A mostly helical patch on ribosomal RNA large subunit methyltransferase E, from Pseudomonadota, sets acidic side chains among leucines, alanines and tyrosines. The chemical problem for a binder is to cover the nonpolar surface without stranding the charges, which need new partners once they lose their water.

Target sequence: MLMIQKTPESLKVRKKSLSKSSKAWVQRQLRDPYVAKAQAEGFRARAAYKLLEIDEKFHILKQGQSVVDLGCAPGSWCQIAASRNCRVVGIDLLECDPMAGVTFIQDDFTTEQGYEKVKEAMKSEYVDLVLCDMAANTVGHKETDGLRTQALSELAVDFAINHLRKGGSFCTKLFMNGYEAEAKKKMATLFERVQLFKPESSRAESREIFLVCVNRK

The starting binder is a nanobody (VHH): QVQLQESGGGLVQAGGSLRLSCAASGRISSRLNLGWFRQAPGKEREFVATITRYLGIPYYTDSVKGRFTISRDNAKNTVYLQMNSLKPDDTAVYYCAALKFRIDGMYGESDVKYWGQGTQVTVSS

Co-folded model of the target and the binder:
């Protein structure tokens, strides 16, 4: 069964028969400093730093925008957008805790029903920014997982093409599996600037990369 | 209404190649992909390949991976199936299809909204 969700960012603490909670804590901090940083800074998940890095380089997130976040749970990208006084619609299979300025939809974006709920919540025909950090739930087959993730990104591209205003921007997760270069080429016909970007906050073992598309033509 | 017109079928020797084309007329929903099914004599129609509209992500049934390549020309609303290293087992009527998107890639006839009329491919040994 496929689930649309962002990758969990919590470091798995290995539970051992040890009274060495200090060692486990240290290892958790060494393996994933962004988990601790997210907790200290009040973000719902470490994925927040991926969007902060993307925006630092590409400046796609502006004050007061209307934003759609595809695959939003637990809502860390929505947090950043809402802090910029954006009006946000987020959709995910998973429930998100409420957040001021954000309409959360618990539904499957891959269905007509989920798609229509997002459109209705937008309250307008177009938005300024579309974000997608969806990934297929994995079973350990890298090629298969990459193709499923790219398939979710295809629906995000379809949404952006139909609902992103001219001058708006789009960012979606892809999986590095050999198809990302063709995706960049195809999107460059539709956006003024298109780049592949791997945030430093992405985990080293992850094959995720982001396709960042600036200014819809 | 959407109409799908296949071309490129024919007779070919084992090891040879054929290229199928499917031109779609009419407006196809952005939530549908173009692809190919085939039906060998005495068998049920089976999925062969599809390709996503914007990112160009291909999906293949296992028996054709590495031998068949699907591609799409969005300007012409046309999908192509390049079939190389053909085997007698590839003999079938090949149908163009407009099919619902599926994340798991497990396509069947129930996912198809529009069918073409089919084109015969015969691979002789």

Residues are numbered sequentially along each chain, not by an antibody scheme. All structures here are computed, and each change in binding is a prediction rather than a measurement.

The first design makes two mutations in the binder, S30R in CDR1 and I103W in CDR3. S30 hydrogen-bonds to target D158, while I103 rests against target T110, A151 and L152. The pair scores about level with the start, which remains the running best. R30 forms a salt bridge with D158 and meets target Y115, and W103 trades L152 for target R148. Losses elsewhere, including binder R31's contact with Y115, may offset these gains.

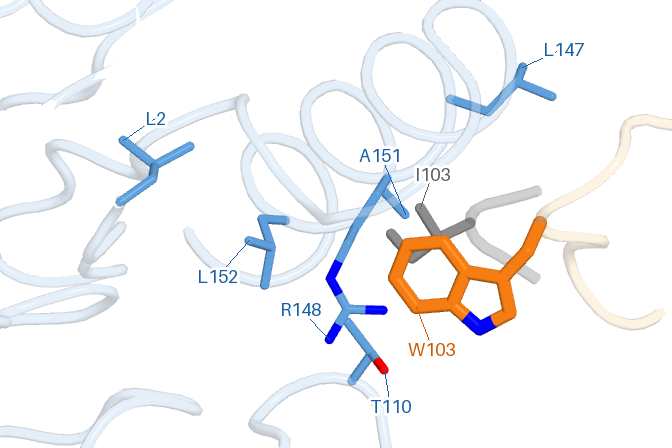
I103W near target T110, R148, A151 and L152, with the old side chain gray, the new one orange and target residues blue. Only one of the repeated predictions is pictured each time, with dashes for its possible hydrogen bonds; only those that persist from model to model count as bonds in the text.

L55Y changes a CDR2 leucine that lies against target S153, E154, V157, A183 and M187. The mutation is predicted to strengthen binding, and this design becomes the running best. Y55 keeps the backbone hydrogen bond to E154, adds a hydrogen bond to S153, and gives up M187 for target Q150 and L174. Binder I57 also gains contact with target Y179. The larger, aromatic side chain probably fills this partly nonpolar space better.

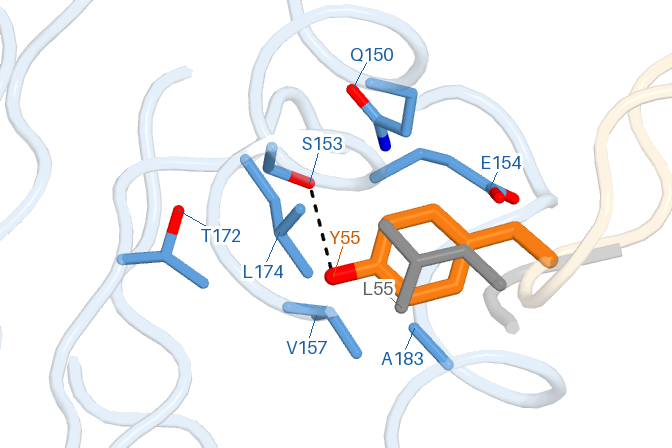
L55Y among target S153, E154, V157, L174 and A183.

R31G removes a CDR1 arginine that hydrogen-bonds to the backbone of target F109 and T110 and leans on Y115. The modelled interaction gets weaker. Glycine offers only a backbone hydrogen bond to target D158, apparently a poor exchange for arginine's reach to the target loop.

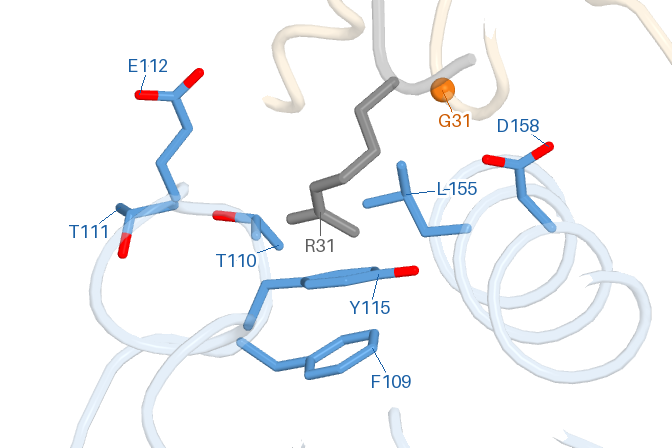
R31G with target F109, T110, Y115 and D158.

The next design pairs Y59Q with I103V. In the running best, Y59 of CDR2 only grazes target L147 and A151, while I103 touches target R148 and L152 and hydrogen-bonds to R148 through its backbone. Predicted binding is essentially unchanged, and neither mutation is kept. Q59 has no lasting contact, and V103 retains the backbone bond while touching target A136. Losing a marginal contact and shortening a nonpolar side chain seem to cost little together.

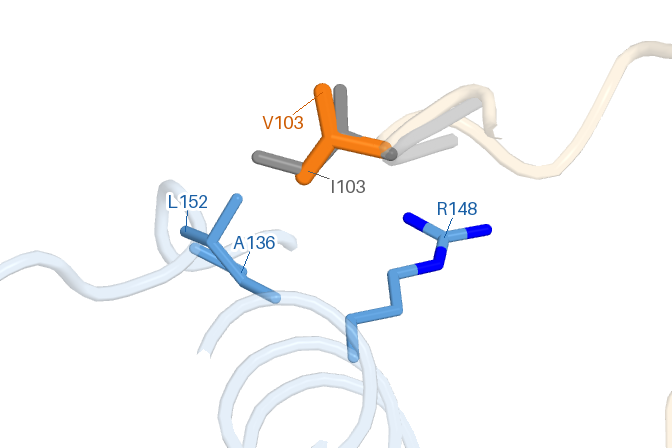
I103V beside target A136, R148 and L152.

F101I replaces a CDR3 ring that sits on target A151 and L155. The design scores about the same as the running best and is set aside. I101 covers both residues and adds target E154, while binder Y55 loses target Q150. An aliphatic side chain appears able to do the ring's job here.

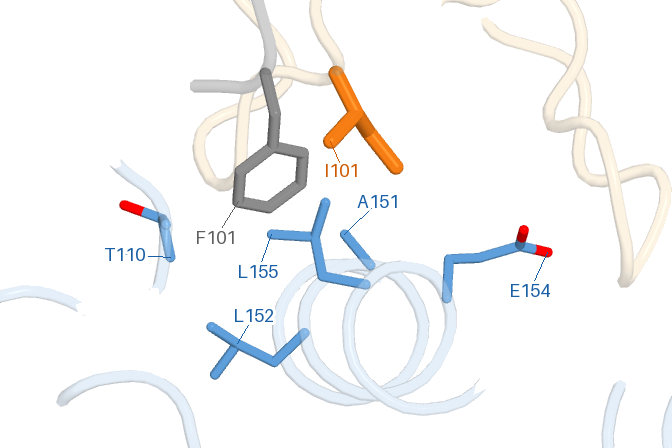
F101I facing target A151, E154 and L155.

G56P puts proline in place of a CDR2 glycine that lightly brushes target E154 and Y179. It is predicted to destabilize the complex. Proline makes only a glancing contact with target E182, so the contacts explain little. Its ring may restrict a backbone shape that glycine allows.

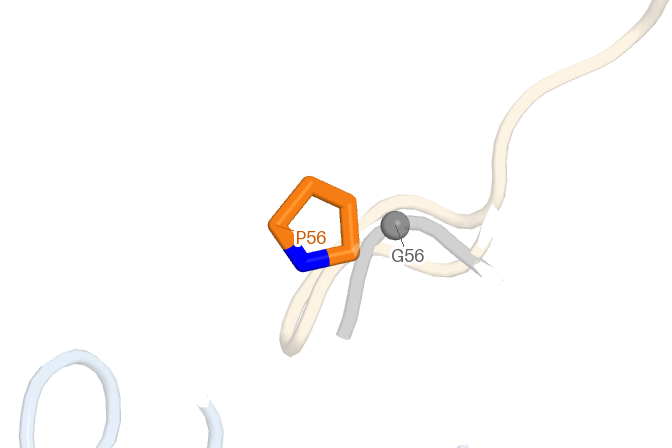
G56P in the binder, with no target residue near enough to be drawn.

R31S exchanges the arginine that spans target F109, T110 and Y115 for a small polar residue. This design scores far below the running best. Like glycine, serine makes just a backbone hydrogen bond to target D158 and is presumably too short to reach the loop. The contacts do not show why it fares worse than glycine.

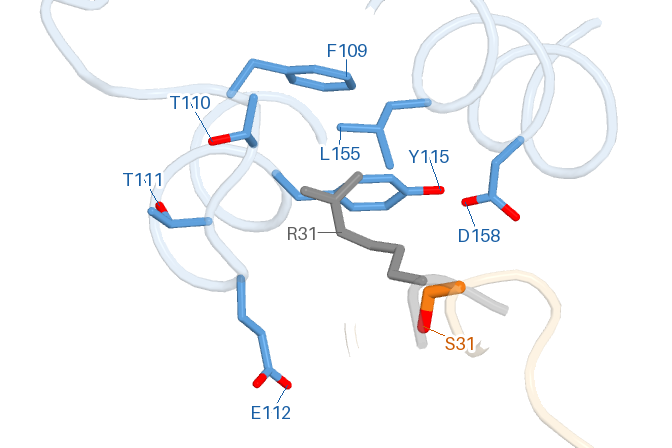
R31S with target F109, T110, Y115 and D158.

R31G is now combined with I57L. R31 engages the target loop and Y115, and I57 in CDR2 lies against target Q150 and Y179. The combination is predicted to impair binding. G31 again bonds to target D158 through its backbone, L57 adds target A151, and binder Y54 picks up target K186. Since R31G alone has a similar effect, the missing arginine is the likely cause.

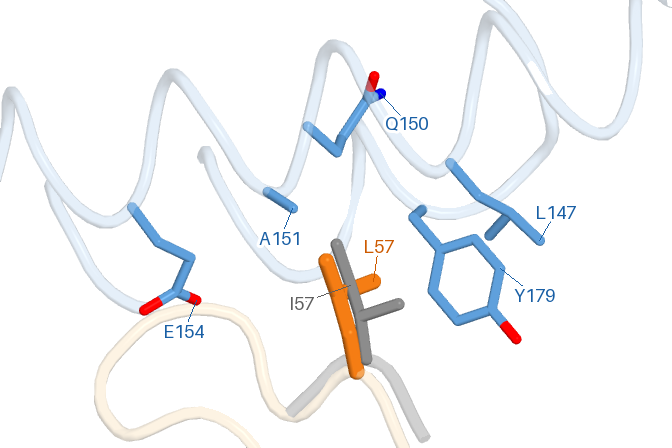
I57L near target Q150, A151 and Y179.

R31Y puts an aromatic ring where arginine meets the target's Y115 and the backbone of F109 and T110. The modelled interaction gets much weaker. Y31 instead touches and hydrogen-bonds to target E112, and binder R53 gains a salt bridge with target D158. Bulk alone seems insufficient: glycine, serine and tyrosine all lose the contacts made by arginine's long chain and hydrogen-donating tip.

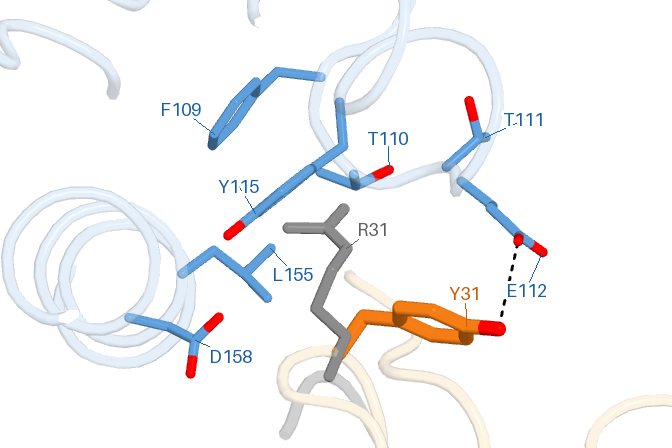
R31Y with target F109, T110, E112 and Y115.

F101L and I103V change CDR3 together, where F101 covers target A151 and L155 and I103 touches target R148 and L152. The pair is predicted to stabilize the complex, and both mutations join Y55 in the running best. L101 contacts target A151, E154 and L155, while V103 contacts target T110, R148, A151 and L152. The smaller side chains may settle more closely against the helix as a pair. Neither is tested alone, so neither can take the credit.

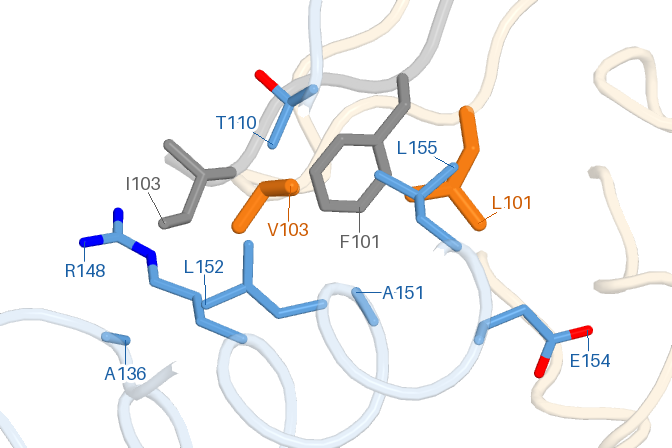
F101L and I103V against target T110, R148, A151, L152, E154 and L155.

S30I and Y55L come next. S30 now hydrogen-bonds to target D158 and N162, and Y55 bonds to target S153 while lying against E154, V157, L174 and A183. The design is predicted to weaken binding greatly. I30 touches N162 but makes neither hydrogen bond, and L55 loses L174 and the bond to S153. Both lost polar pairing and poorer filling could contribute.

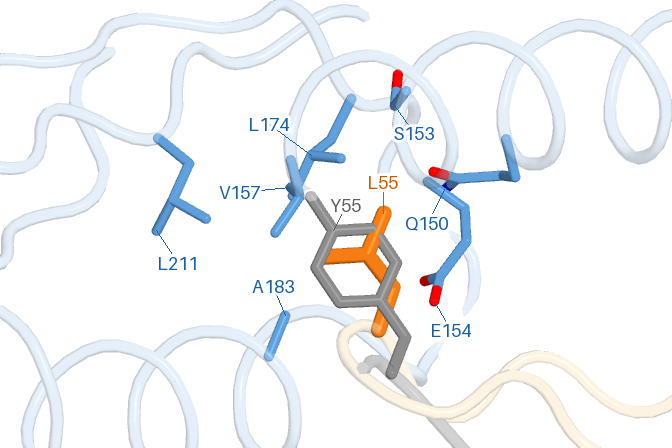
Y55L among target S153, E154, V157, L174 and A183.

Y55L with L101F restores two starting residues, replacing the tyrosine that reaches target S153 and L174 and the leucine on target A151, E154 and L155. It scores far below the running best. L55 again lacks L174 and the S153 bond, and F101 exchanges E154 for target T110 and L152. Binder V103 loses T110 and binder S30 its bond to target N162, although binder R31 and Y59 gain bonds to the target backbone. The phenyl ring may compete with V103 for space, but its effect cannot be separated from that of Y55L.

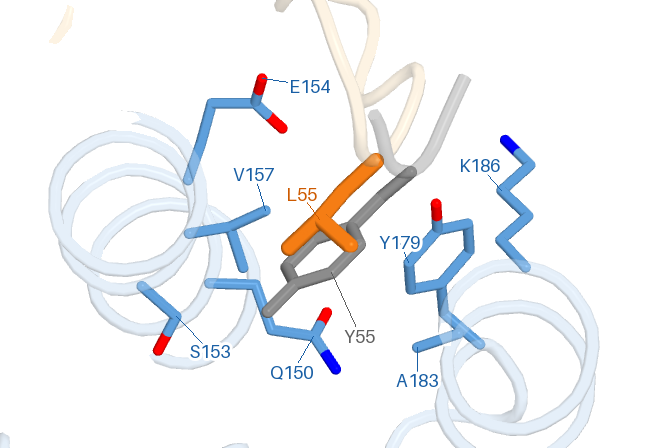
Y55L with target Q150, S153, E154, V157 and A183.

T52H alters a CDR2 threonine that both touches and hydrogen-bonds to target E154. It is predicted to impair binding severely. The variant cannot be placed reliably on the target, so its contacts are unknown. Plausibly, histidine is too bulky for a spot where the threonine and the backbone of binder residues 53 to 55 converge on E154.

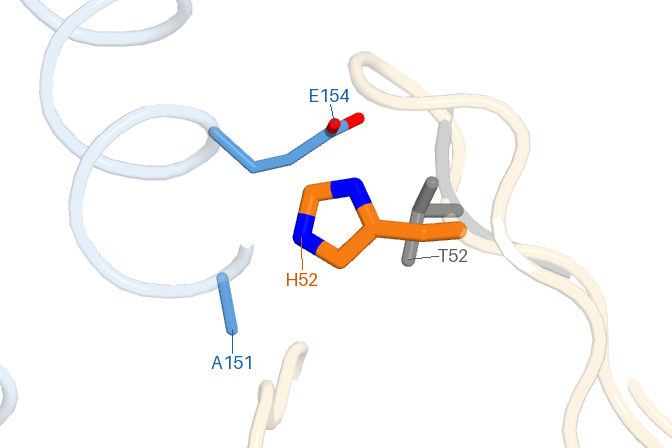
T52H laid onto the earlier design's pose, beside target A151 and E154.

I57L, on its own, shifts the branch point of the side chain lying against target Q150 and Y179. The modelled interaction holds about steady, and isoleucine stays. Leucine touches the same residues, which suggests that this position tolerates either shape.

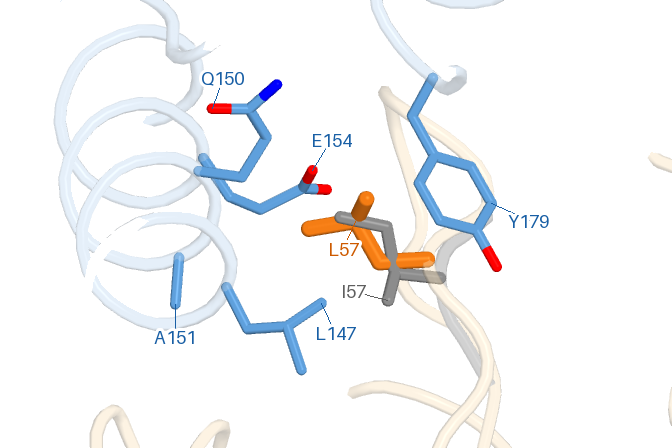
I57L near target Q150, E154 and Y179.

Another design joins S30I to I57L, changing the serine bonded to target D158 and N162 and the isoleucine on target Q150 and Y179. It scores below the running best. I30 touches both of serine's partners without hydrogen-bonding, L57 keeps its neighbours, and binder Y54 gains target K186. Because I57L alone is neutral, S30I is the likely cause, perhaps by covering polar groups that it cannot satisfy.

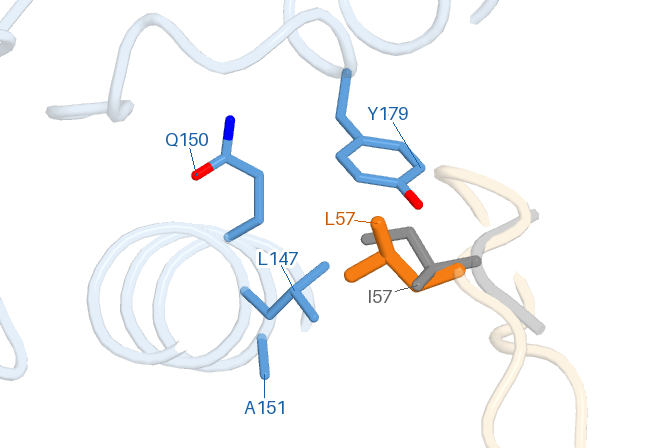
I57L with target L147, Q150, A151 and Y179.

Y55F removes the hydroxyl from the tyrosine that bonds to target S153 and reaches L174. Predicted binding hardly moves, and tyrosine is retained. F55 loses the S153 hydrogen bond but keeps the other contacts and adds target Q150, while binder V103 loses target T110. The ring, more than the hydroxyl, therefore seems to account for the advantage over leucine.

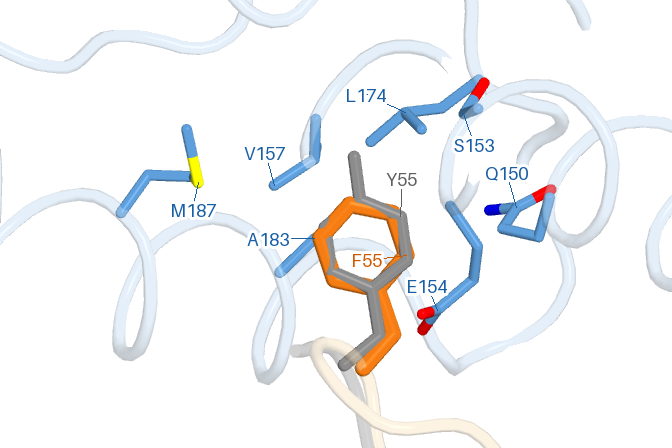
Y55F among target Q150, S153, V157, L174 and A183.

Y55L is paired with D104S. Y55 sits among target S153, V157, L174 and A183, whereas D104 in CDR3 only skims target R148. The modelled interaction gets weaker. L55 again loses L174 and the S153 bond, and S104 finds no steady partner. Binder I57 loses target Y179 as binder Y59 gains target L147. Loss of the ring fits the earlier results, though a contribution from D104S cannot be excluded.

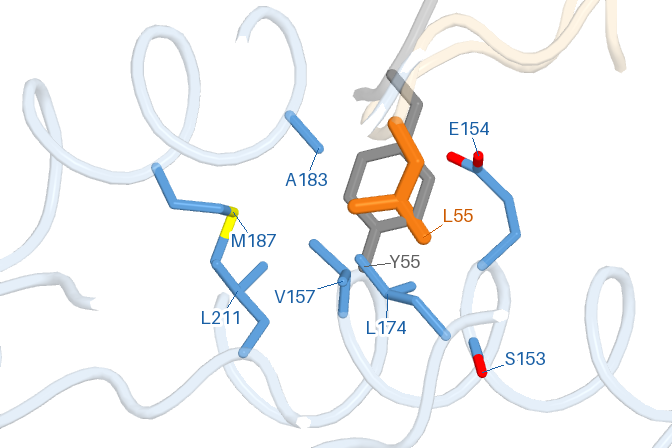
Y55L beside target S153, V157, L174, A183 and M187.

The best design overall carries L55Y, F101L and I103V. It scores far above the start, and its interface is predicted with moderate confidence.

Final sequence: QVQLQESGGGLVQAGGSLRLSCAASGRISSRLNLGWFRQAPGKEREFVATITRYYGIPYYTDSVKGRFTISRDNAKNTVYLQMNSLKPDDTAVYYCAALKLRVDGMYGESDVKYWGQGTQVTVSS

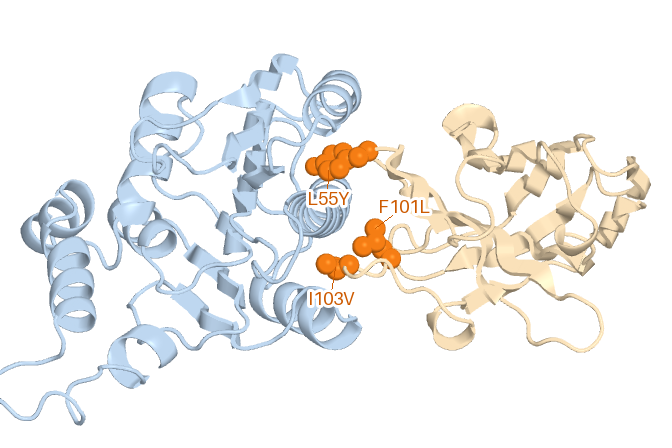
The whole final complex, with the target pale blue, the binder pale orange and the side chains that differ from the start as orange spheres.

The predictions favor a binder whose CDR2 surrounds target E154 with hydrogen bonds, from T52 and the backbone of residues 53 to 55, while binder Y54 lies along target V157, D158 and I161. Position 55 does best with an aromatic ring, tyrosine or phenylalanine, that reaches target L174. In CDR1, they favor serine at 30 to pair with target D158 and N162, and arginine at 31. That arginine lies against target Y115, although its bonds to the target loop are absent from the final model. In CDR3, the compact aliphatic pair L101 and V103 suits the surface around target A151, L152 and L155, while position 57 in CDR2 accepts isoleucine or leucine.

The binder changes that the predictions disfavor are glycine, serine or tyrosine at 31, histidine at 52, a return to leucine at 55, proline at 56 and, probably, isoleucine at 30.